Engineer: The target is interleukin-8 from a teleost fish, and the binder is a nanobody. How does the starting design sit on it?

Target sequence: MCLKLESRVIPQNSLRSVEIFPKGSHCKNTEVIAGLVSGEKICLNPQTMWVKKLIRFIEKKEKMIRKA

Starting nanobody: QVQLVESGGGSVQAGGSLRLSCAASGNTFSIFGVGWFRQAPGKEREGVAALALFDGTTYYADSVKGRFTVSLDNAKNTVYLQMNSLKPEDTALYYCAARVIKFLGRRVNFSNYDYWGQGTQVTVSA

Predicted complex (target, then binder):
């Protein structure tokens, strides 16, 4: 559960990992948790354009890898 | 497994231009970002330019801003480094390198630059 959202663009070199928790019956909003190279974990704002682009890119790559 | 092959290096006079190519093969769908690096004799390897694939953002070292441009041709799986207004201090072995996406269940990891080309020599004479 995310209490505070980060809306600023995170430089790609600072991103180490991302976990995406889609909205569902027990969670009204999609949560996107980024792990930074610093070791910090932050919640990204899924309504920002850069996060939408990141999510779509990840989903496209997962689909392409599964197809192979 | 991603393989990277640089080309386009050579000798040029100061003020000239070169375009380097970085052709990717293998599991190219996993590529998240591409960077250009260079190493002059006796110096540490340094980052020159980078391209983030998810949003197209480019990054440049201060020493090359305004002179170098990184671009992508998705159809050819090739990243280019256009080098204009070349100076003798740009002389180096130039490498491209790739960061990749790894899927670990629900988590997605972005590697550091794990895949490197062999390098292509750029020599700029006064």

Analyst: Every structure and outcome here reflects a prediction model's view of the interface, with nothing measured in a lab. Numbering runs sequentially along each chain, without an antibody scheme. The nanobody's F32, L53 and F54 gather around the target's helical F57, and its F103 lies farther along that helix. In CDR3, V108 and F110 form backbone hydrogen bonds with the target strand at V18 and R16, while R99 bonds to the backbone of target Q12 and L15.

Engineer: The first step is R106→I in CDR3, where the arginine rests against the target's F21. What happens?

Analyst: Predicted affinity hardly moves, so the starting design remains the current lead. Isoleucine also lies against F21, which suggests that this contact needs some hydrocarbon but no positive charge.

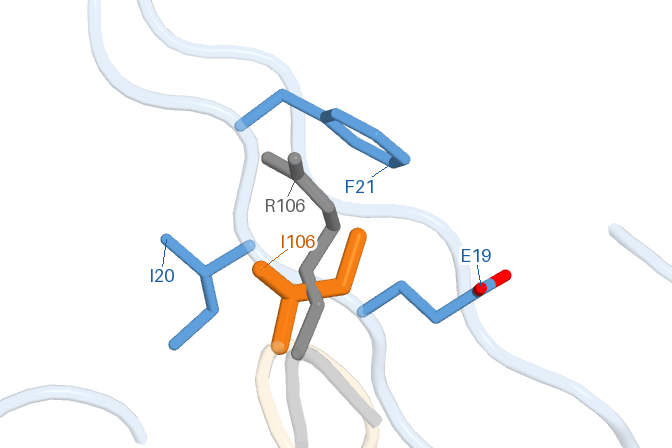
R106→I beside target E19, I20 and F21, with the old side chain gray, the new one orange and target residues blue. Dashes in these pictures mark polar contacts in a single prediction; only those that persist from model to model count as bonds in the text.

Engineer: What about F110→N? The phenylalanine covers target L15 through V18 and has that backbone bond to R16.

Analyst: This is predicted to destabilize the complex severely, and it is dropped. No reliable binding pose emerges. Asparagine could make the same backbone bond, so the likely problem is putting a small polar group against the nonpolar L15 and V18.

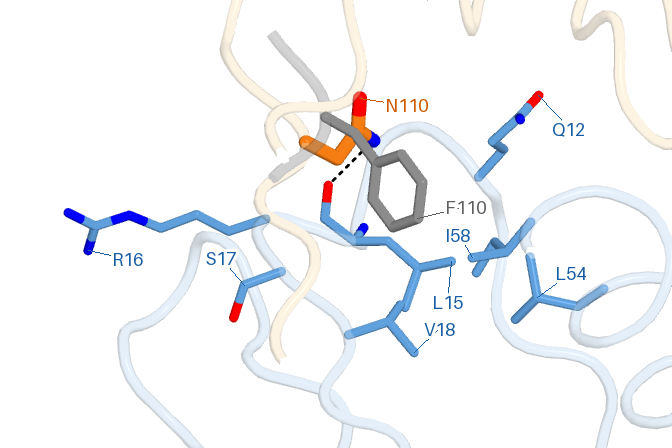
F110→N with target L15, R16, S17, V18, L54 and I58.

Engineer: In CDR2, Y59 leans on the target's Q12. How does Y59→L fare?

Analyst: Expected affinity is about the same, and tyrosine stays. Leucine touches both Q12 and N13, while binder A52 gains a backbone bond to Q12 and V108 reaches target I58. The aromatic ring seems dispensable here.

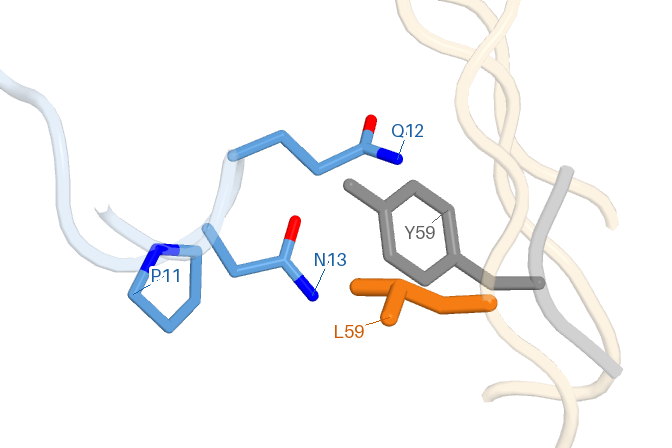
Y59→L with target P11, Q12 and N13.

Engineer: A52 also sits against target Q12. And if the edit is A52→P?

Analyst: The complex is predicted to be about as stable, so the current lead stands. Proline keeps that contact. Binder F54 and D55 also engage Q12, and I31 bonds to target K61, but F32 loses target L54. Those shifts may offset each other.

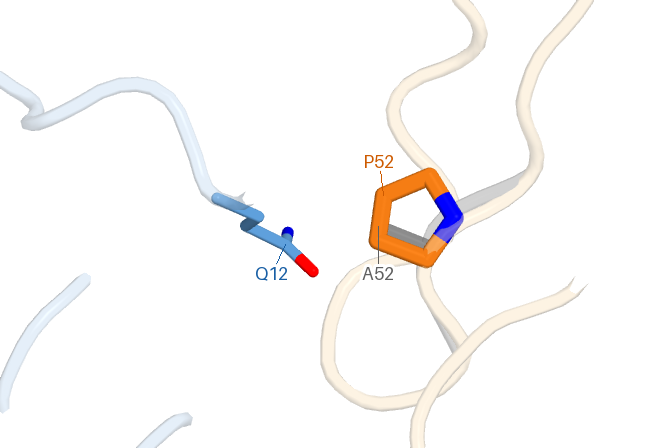
A52→P beside target Q12.

Engineer: Next come F54→I and F110→M together. F54 touches target W50, K53, L54 and F57, and F110 lies along L15 to V18.

Analyst: The pair is expected to leave affinity much as it is, and neither edit is kept. Isoleucine holds target L54 and F57 and adds Q12, giving up W50 and K53. Methionine retains L15, V18 and the backbone bond to R16. Set beside the asparagine result, that suggests position 110 needs nonpolar bulk, though not necessarily a ring.

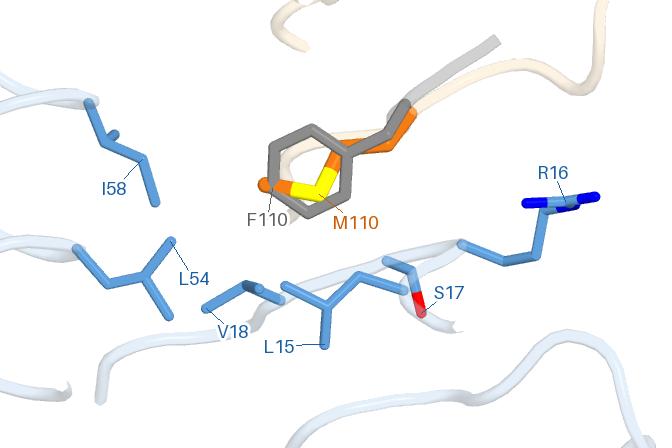
F110→M with target L15, R16, S17, V18, L54 and I58.

Engineer: In CDR1, F32 spans the target's Q12, L54 and F57. What does F32→P do?

Analyst: It is expected to reduce affinity, so phenylalanine stays. Proline reaches only F57, and binder L53 loses its own contact with that residue. Proline is probably too short to bridge the two target helices, and it may also constrain the loop.

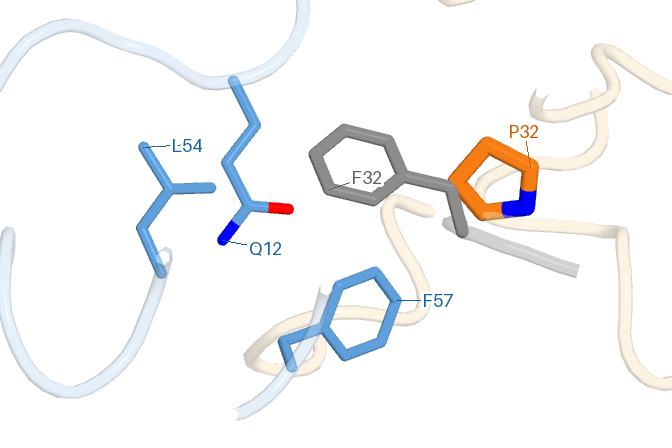
F32→P with target Q12, L54 and F57.

Engineer: Now I101→D in CDR3, replacing an isoleucine that touches target F57 and K61.

Analyst: That is predicted to stabilize the complex, and the design becomes the current lead. Aspartate gives up F57 but forms a salt bridge with K61. Binder I31 adds a backbone bond to the same lysine, and D55 meets target K53. Pairing with the lysine's positive charge plausibly outweighs the lost nonpolar contact.

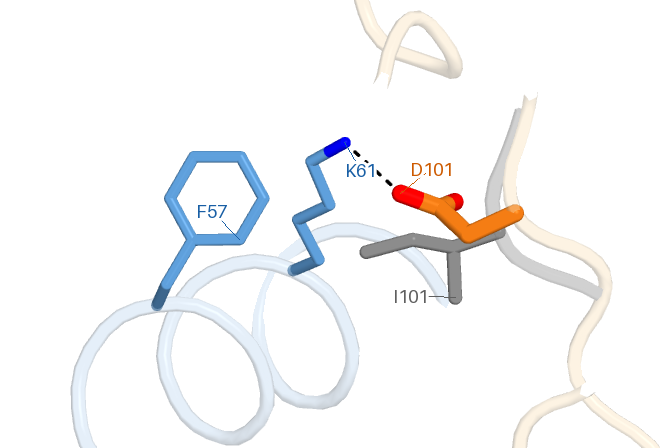
I101→D with target F57 and K61.

Engineer: Nearby, F103 lies across target I58, K61, E62 and I65. How about F103→K?

Analyst: Affinity is expected to fall, and the edit is set aside. The new lysine has only a backbone bond to target K61, and binder F29 and I31 lose their bonds to that residue. Binder L104 picks up target I65 and R106 bonds to I20, but these apparently cannot replace a broad ring covering the helix.

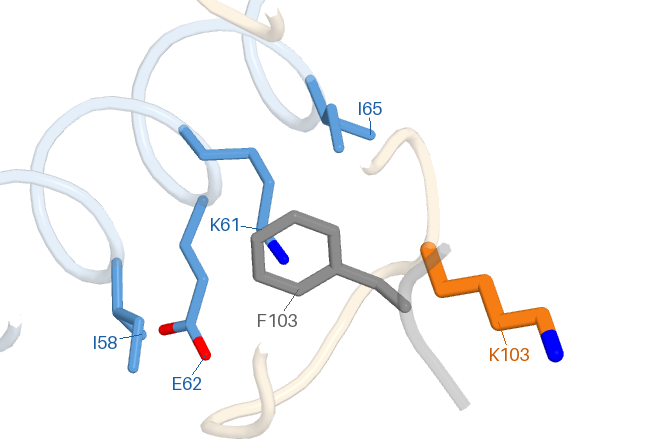
F103→K with target I58, K61, E62 and I65.

Engineer: Take S30→G with Y113→F. In the current lead, S30 only grazes target K61, and Y113 hydrogen bonds to target N13.

Analyst: Together they are predicted to destabilize the complex sharply, so both are discarded. Glycine still grazes K61, phenylalanine has no lasting target contact, and binder Y59 leaves Q12. Losing the tyrosine hydroxyl could matter, as could a looser CDR1, but this step cannot separate the two.

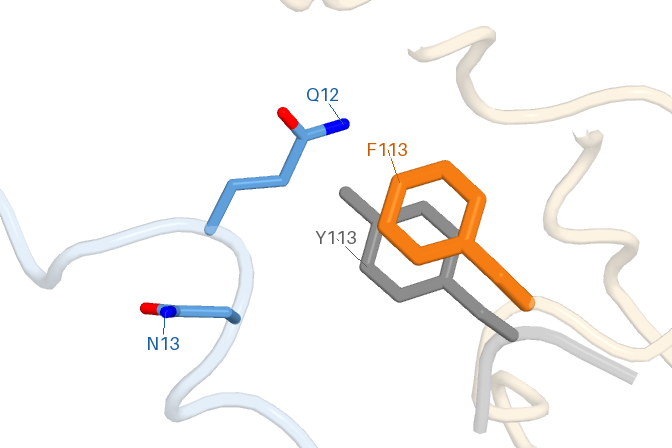
Y113→F with target Q12 and N13.

Engineer: Then there is R99→T with V108→Y. R99 bonds to the backbone of target Q12 and L15, while V108 pairs with V18 and touches I58.

Analyst: A large reduction in affinity is expected, and the current lead stays. The prediction settles on no trustworthy pose. Threonine is probably too short for the arginine's bonds, and tyrosine may crowd the space between strand and helix. Either or both could be responsible.

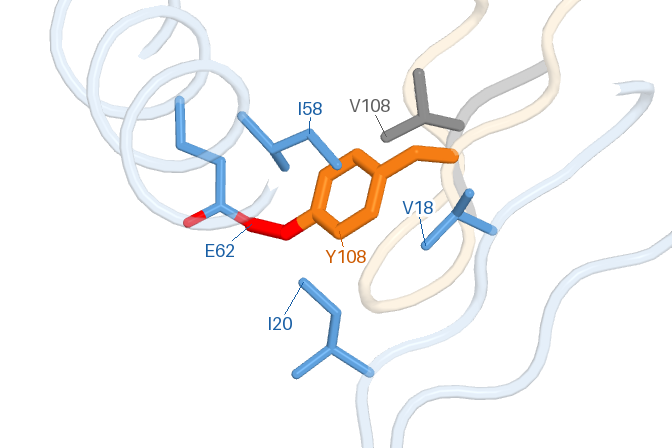
V108→Y with target V18, I20, I58 and E62.

Engineer: What does Y113→W do alone, given the tyrosine's bond to target N13?

Analyst: Predicted stability is essentially unchanged, and tyrosine is retained. Tryptophan merely brushes Q12 and N13. The hydrogen bond therefore looks replaceable, which cautions against blaming its loss alone for the S30→G and Y113→F result.

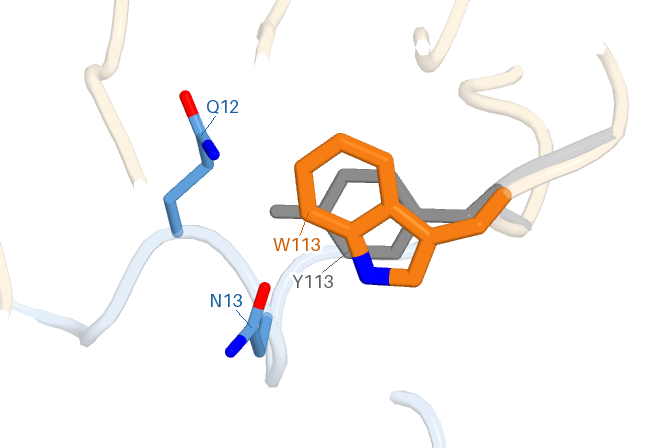
Y113→W with target Q12 and N13.

Engineer: G105 in CDR3 makes only a glancing contact with target E62. What follows from G105→N?

Analyst: The edit is predicted to destabilize the complex greatly and is not kept. Asparagine is just as marginal at E62. Binder R106 trades its F21 contact for a backbone bond to I20, and F32 loses target L54. Those changes hardly explain so large an effect. The loop may need a backbone shape that glycine adopts more easily.

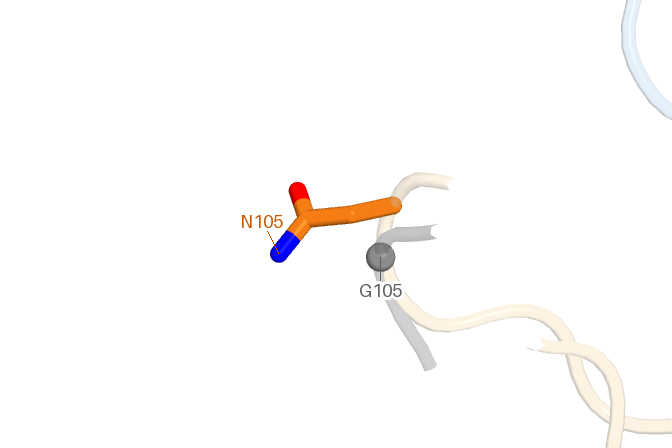
G105→N, with no target residue near enough to be drawn.

Engineer: A50 in CDR2 scarcely reaches target Q12. What follows from A50→N?

Analyst: It is expected to enhance affinity substantially, and this becomes the current lead, with D101 still in place. The asparagine hydrogen bonds to Q12, as binder Y113 now does too, although Y59 loses contact with it. Binder F32 gains target L15, and V108 settles against V18. An amide suits glutamine because both can donate and accept hydrogen bonds, and securing Q12 may seat the neighboring loops better.

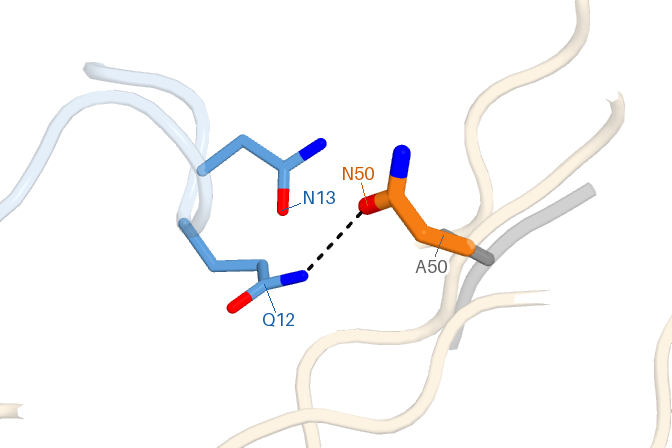
A50→N with target Q12 and N13.

Engineer: Now F54→L, at the ring that touches target W50, K53, L54 and F57.

Analyst: Expected affinity drops steeply, so phenylalanine stays. There is no dependable pose to inspect. Ring loss alone is an incomplete explanation, since isoleucine was tolerated alongside F110→M in an earlier design. Side-chain shape or the surrounding sequence may matter, but the contacts leave this unresolved.

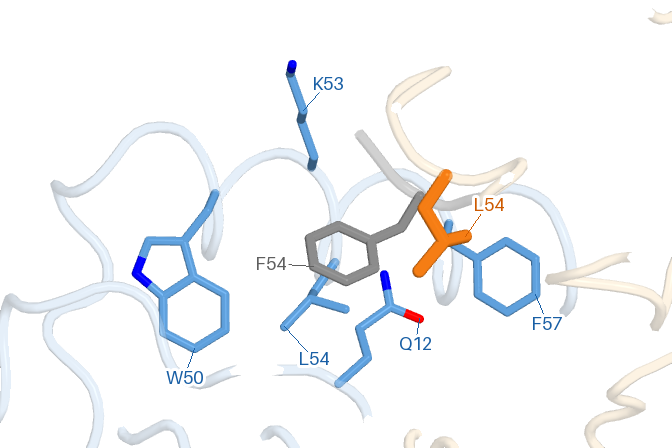
F54→L with target Q12, W50, K53, L54 and F57.

Engineer: Its neighbor L53 rests on target F57. How does L53→W compare?

Analyst: It is predicted neither to stabilize nor to destabilize the complex appreciably, and leucine remains. Tryptophan touches the same F57. Binder F32 gains Q12 and R106 gains I20, while N112 loses a bond to target R16. There seems to be room for a larger group, but little reward for it.

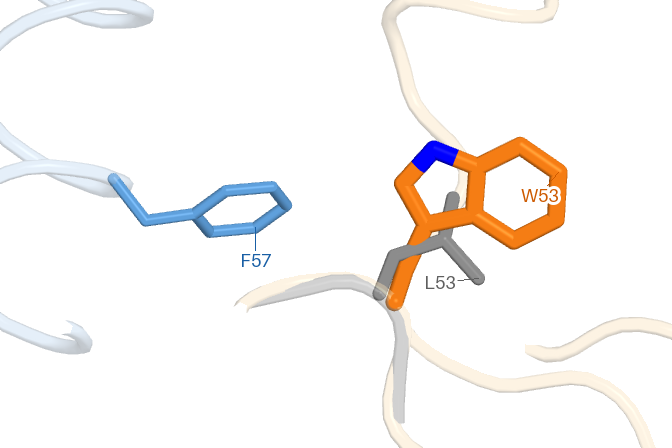
L53→W beside target F57.

Engineer: Consider D101→M with N109→L. D101 has the salt bridge to target K61, and N109 lightly brushes target R16 and S17.

Analyst: This pair is expected to enhance affinity, and both edits enter the current lead. Methionine lies against F57 and K61, while leucine remains peripheral. Binder F29 and I31 lose their bonds to K61, but F29 reaches I65, F32 touches Q12, and R106 forms a backbone bond with I20. A long, flexible nonpolar chain may suit F57 and the lysine's hydrocarbon stem, offering an alternative to the salt bridge. Neither edit can be credited alone.

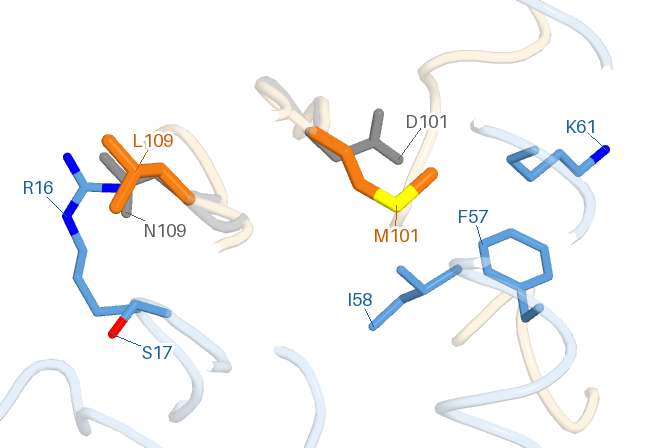
D101→M and N109→L with target R16, S17, F57, I58 and K61.

Engineer: What about F54→P? The phenylalanine still covers target W50, K53, L54 and F57.

Analyst: Proline is predicted to destabilize the complex, so it is left out. It keeps those contacts except W50. Binder N50 also loses its bond to Q12, F32 leaves L15 while gaining a backbone bond to Q12, and Y59 leaves P11. A shift in CDR2 may be the cost, though that does not explain why leucine fares so poorly here.

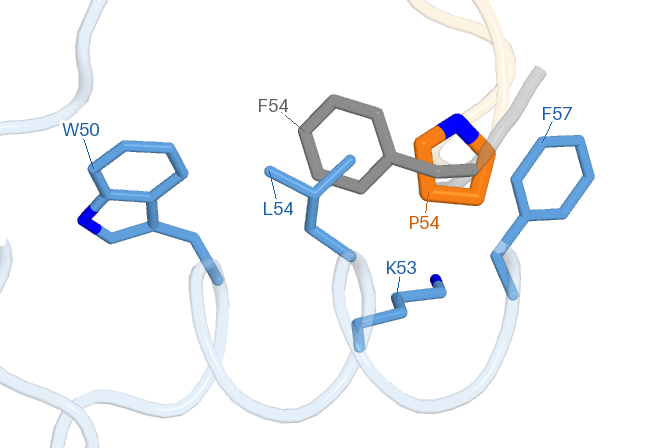
F54→P with target W50, K53, L54 and F57.

Engineer: Next is N50→A with L109→D. N50 hydrogen bonds to target Q12, and L109 just skims R16 and S17.

Analyst: The combination is expected to reduce affinity, and the current lead holds. Alanine barely reaches Q12, and aspartate forms no salt bridge with R16. Binder F32 loses L15, and Y59 loses P11. This fits the earlier gain from asparagine alone, although the aspartate's share is unknown.

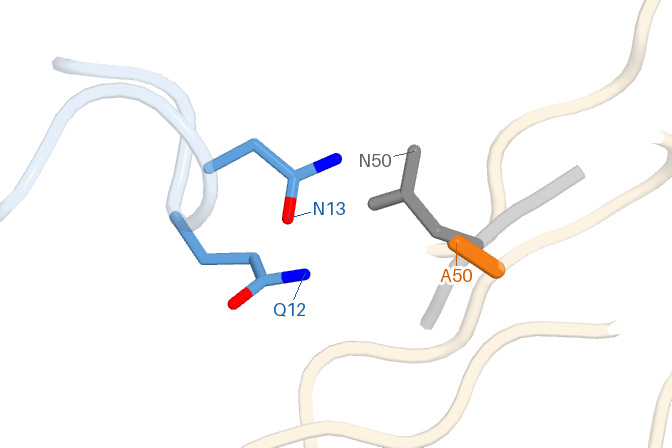
N50→A with target Q12 and N13.

Engineer: In CDR1, what about F29→M with I31→D? F29 lies on target M64 and I65, while I31 hardly touches F57.

Analyst: No real change in affinity is predicted, so neither is adopted. Methionine preserves both contacts, and aspartate stays at the fringe. Binder D55 gains target K53, while R106 loses I20. This end of the helix seems to accept either nonpolar side chain.

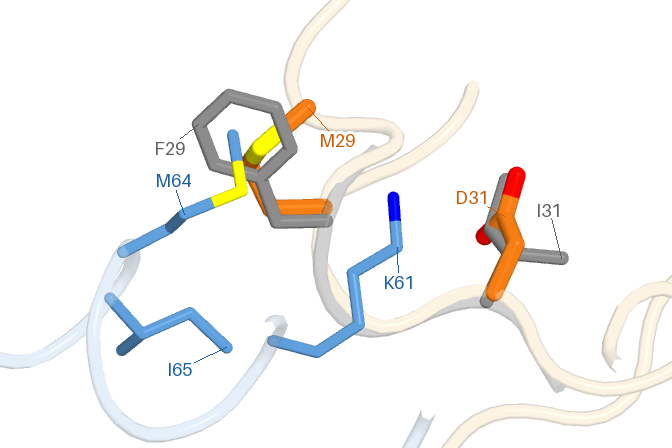
F29→M and I31→D with target K61, M64 and I65.

Engineer: Which design comes out best overall?

Analyst: The one carrying A50→N, I101→M and N109→L. It has a confidently modelled interface and is expected to enhance affinity greatly over the start.

Final nanobody: QVQLVESGGGSVQAGGSLRLSCAASGNTFSIFGVGWFRQAPGKEREGVANLALFDGTTYYADSVKGRFTVSLDNAKNTVYLQMNSLKPEDTALYYCAARVMKFLGRRVLFSNYDYWGQGTQVTVSA

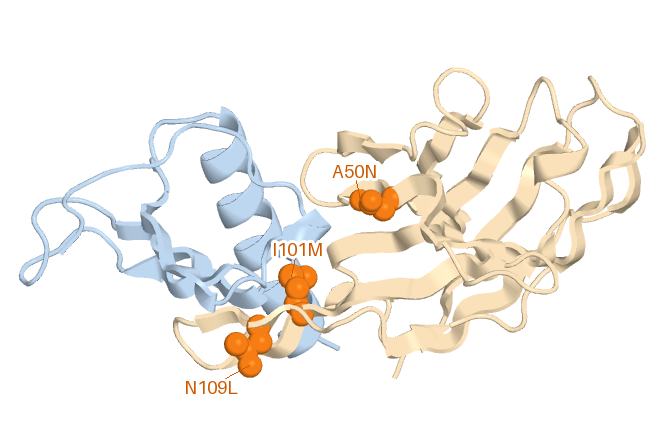
The whole final complex, with the target pale blue, the binder pale orange and side chains that differ from the start as orange spheres.

Engineer: So what does this target want from a binder?

Analyst: The predictions favor nonpolar coverage of the long helix, with polar partners around the target's Q12. On the binder, that means phenylalanines at 32, 54 and 103, and asparagine at 50, the clearest single gain. Position 101 can meet target K61 with aspartate, though the best design uses methionine together with L109. Along the target strand, the favored arrangement is backbone pairing from binder 106, 108 and 110, with a sizeable nonpolar side chain at 110.

The predictions also favor keeping G105, and keeping R99, V108 and S30 as a precaution, since those three change only in paired edits. Binder positions 29, 52, 53, 59 and 106 tolerate the replacements tried. They argue against asparagine at 105 or 110, lysine at 103, proline at 32 or 54, and leucine at 54.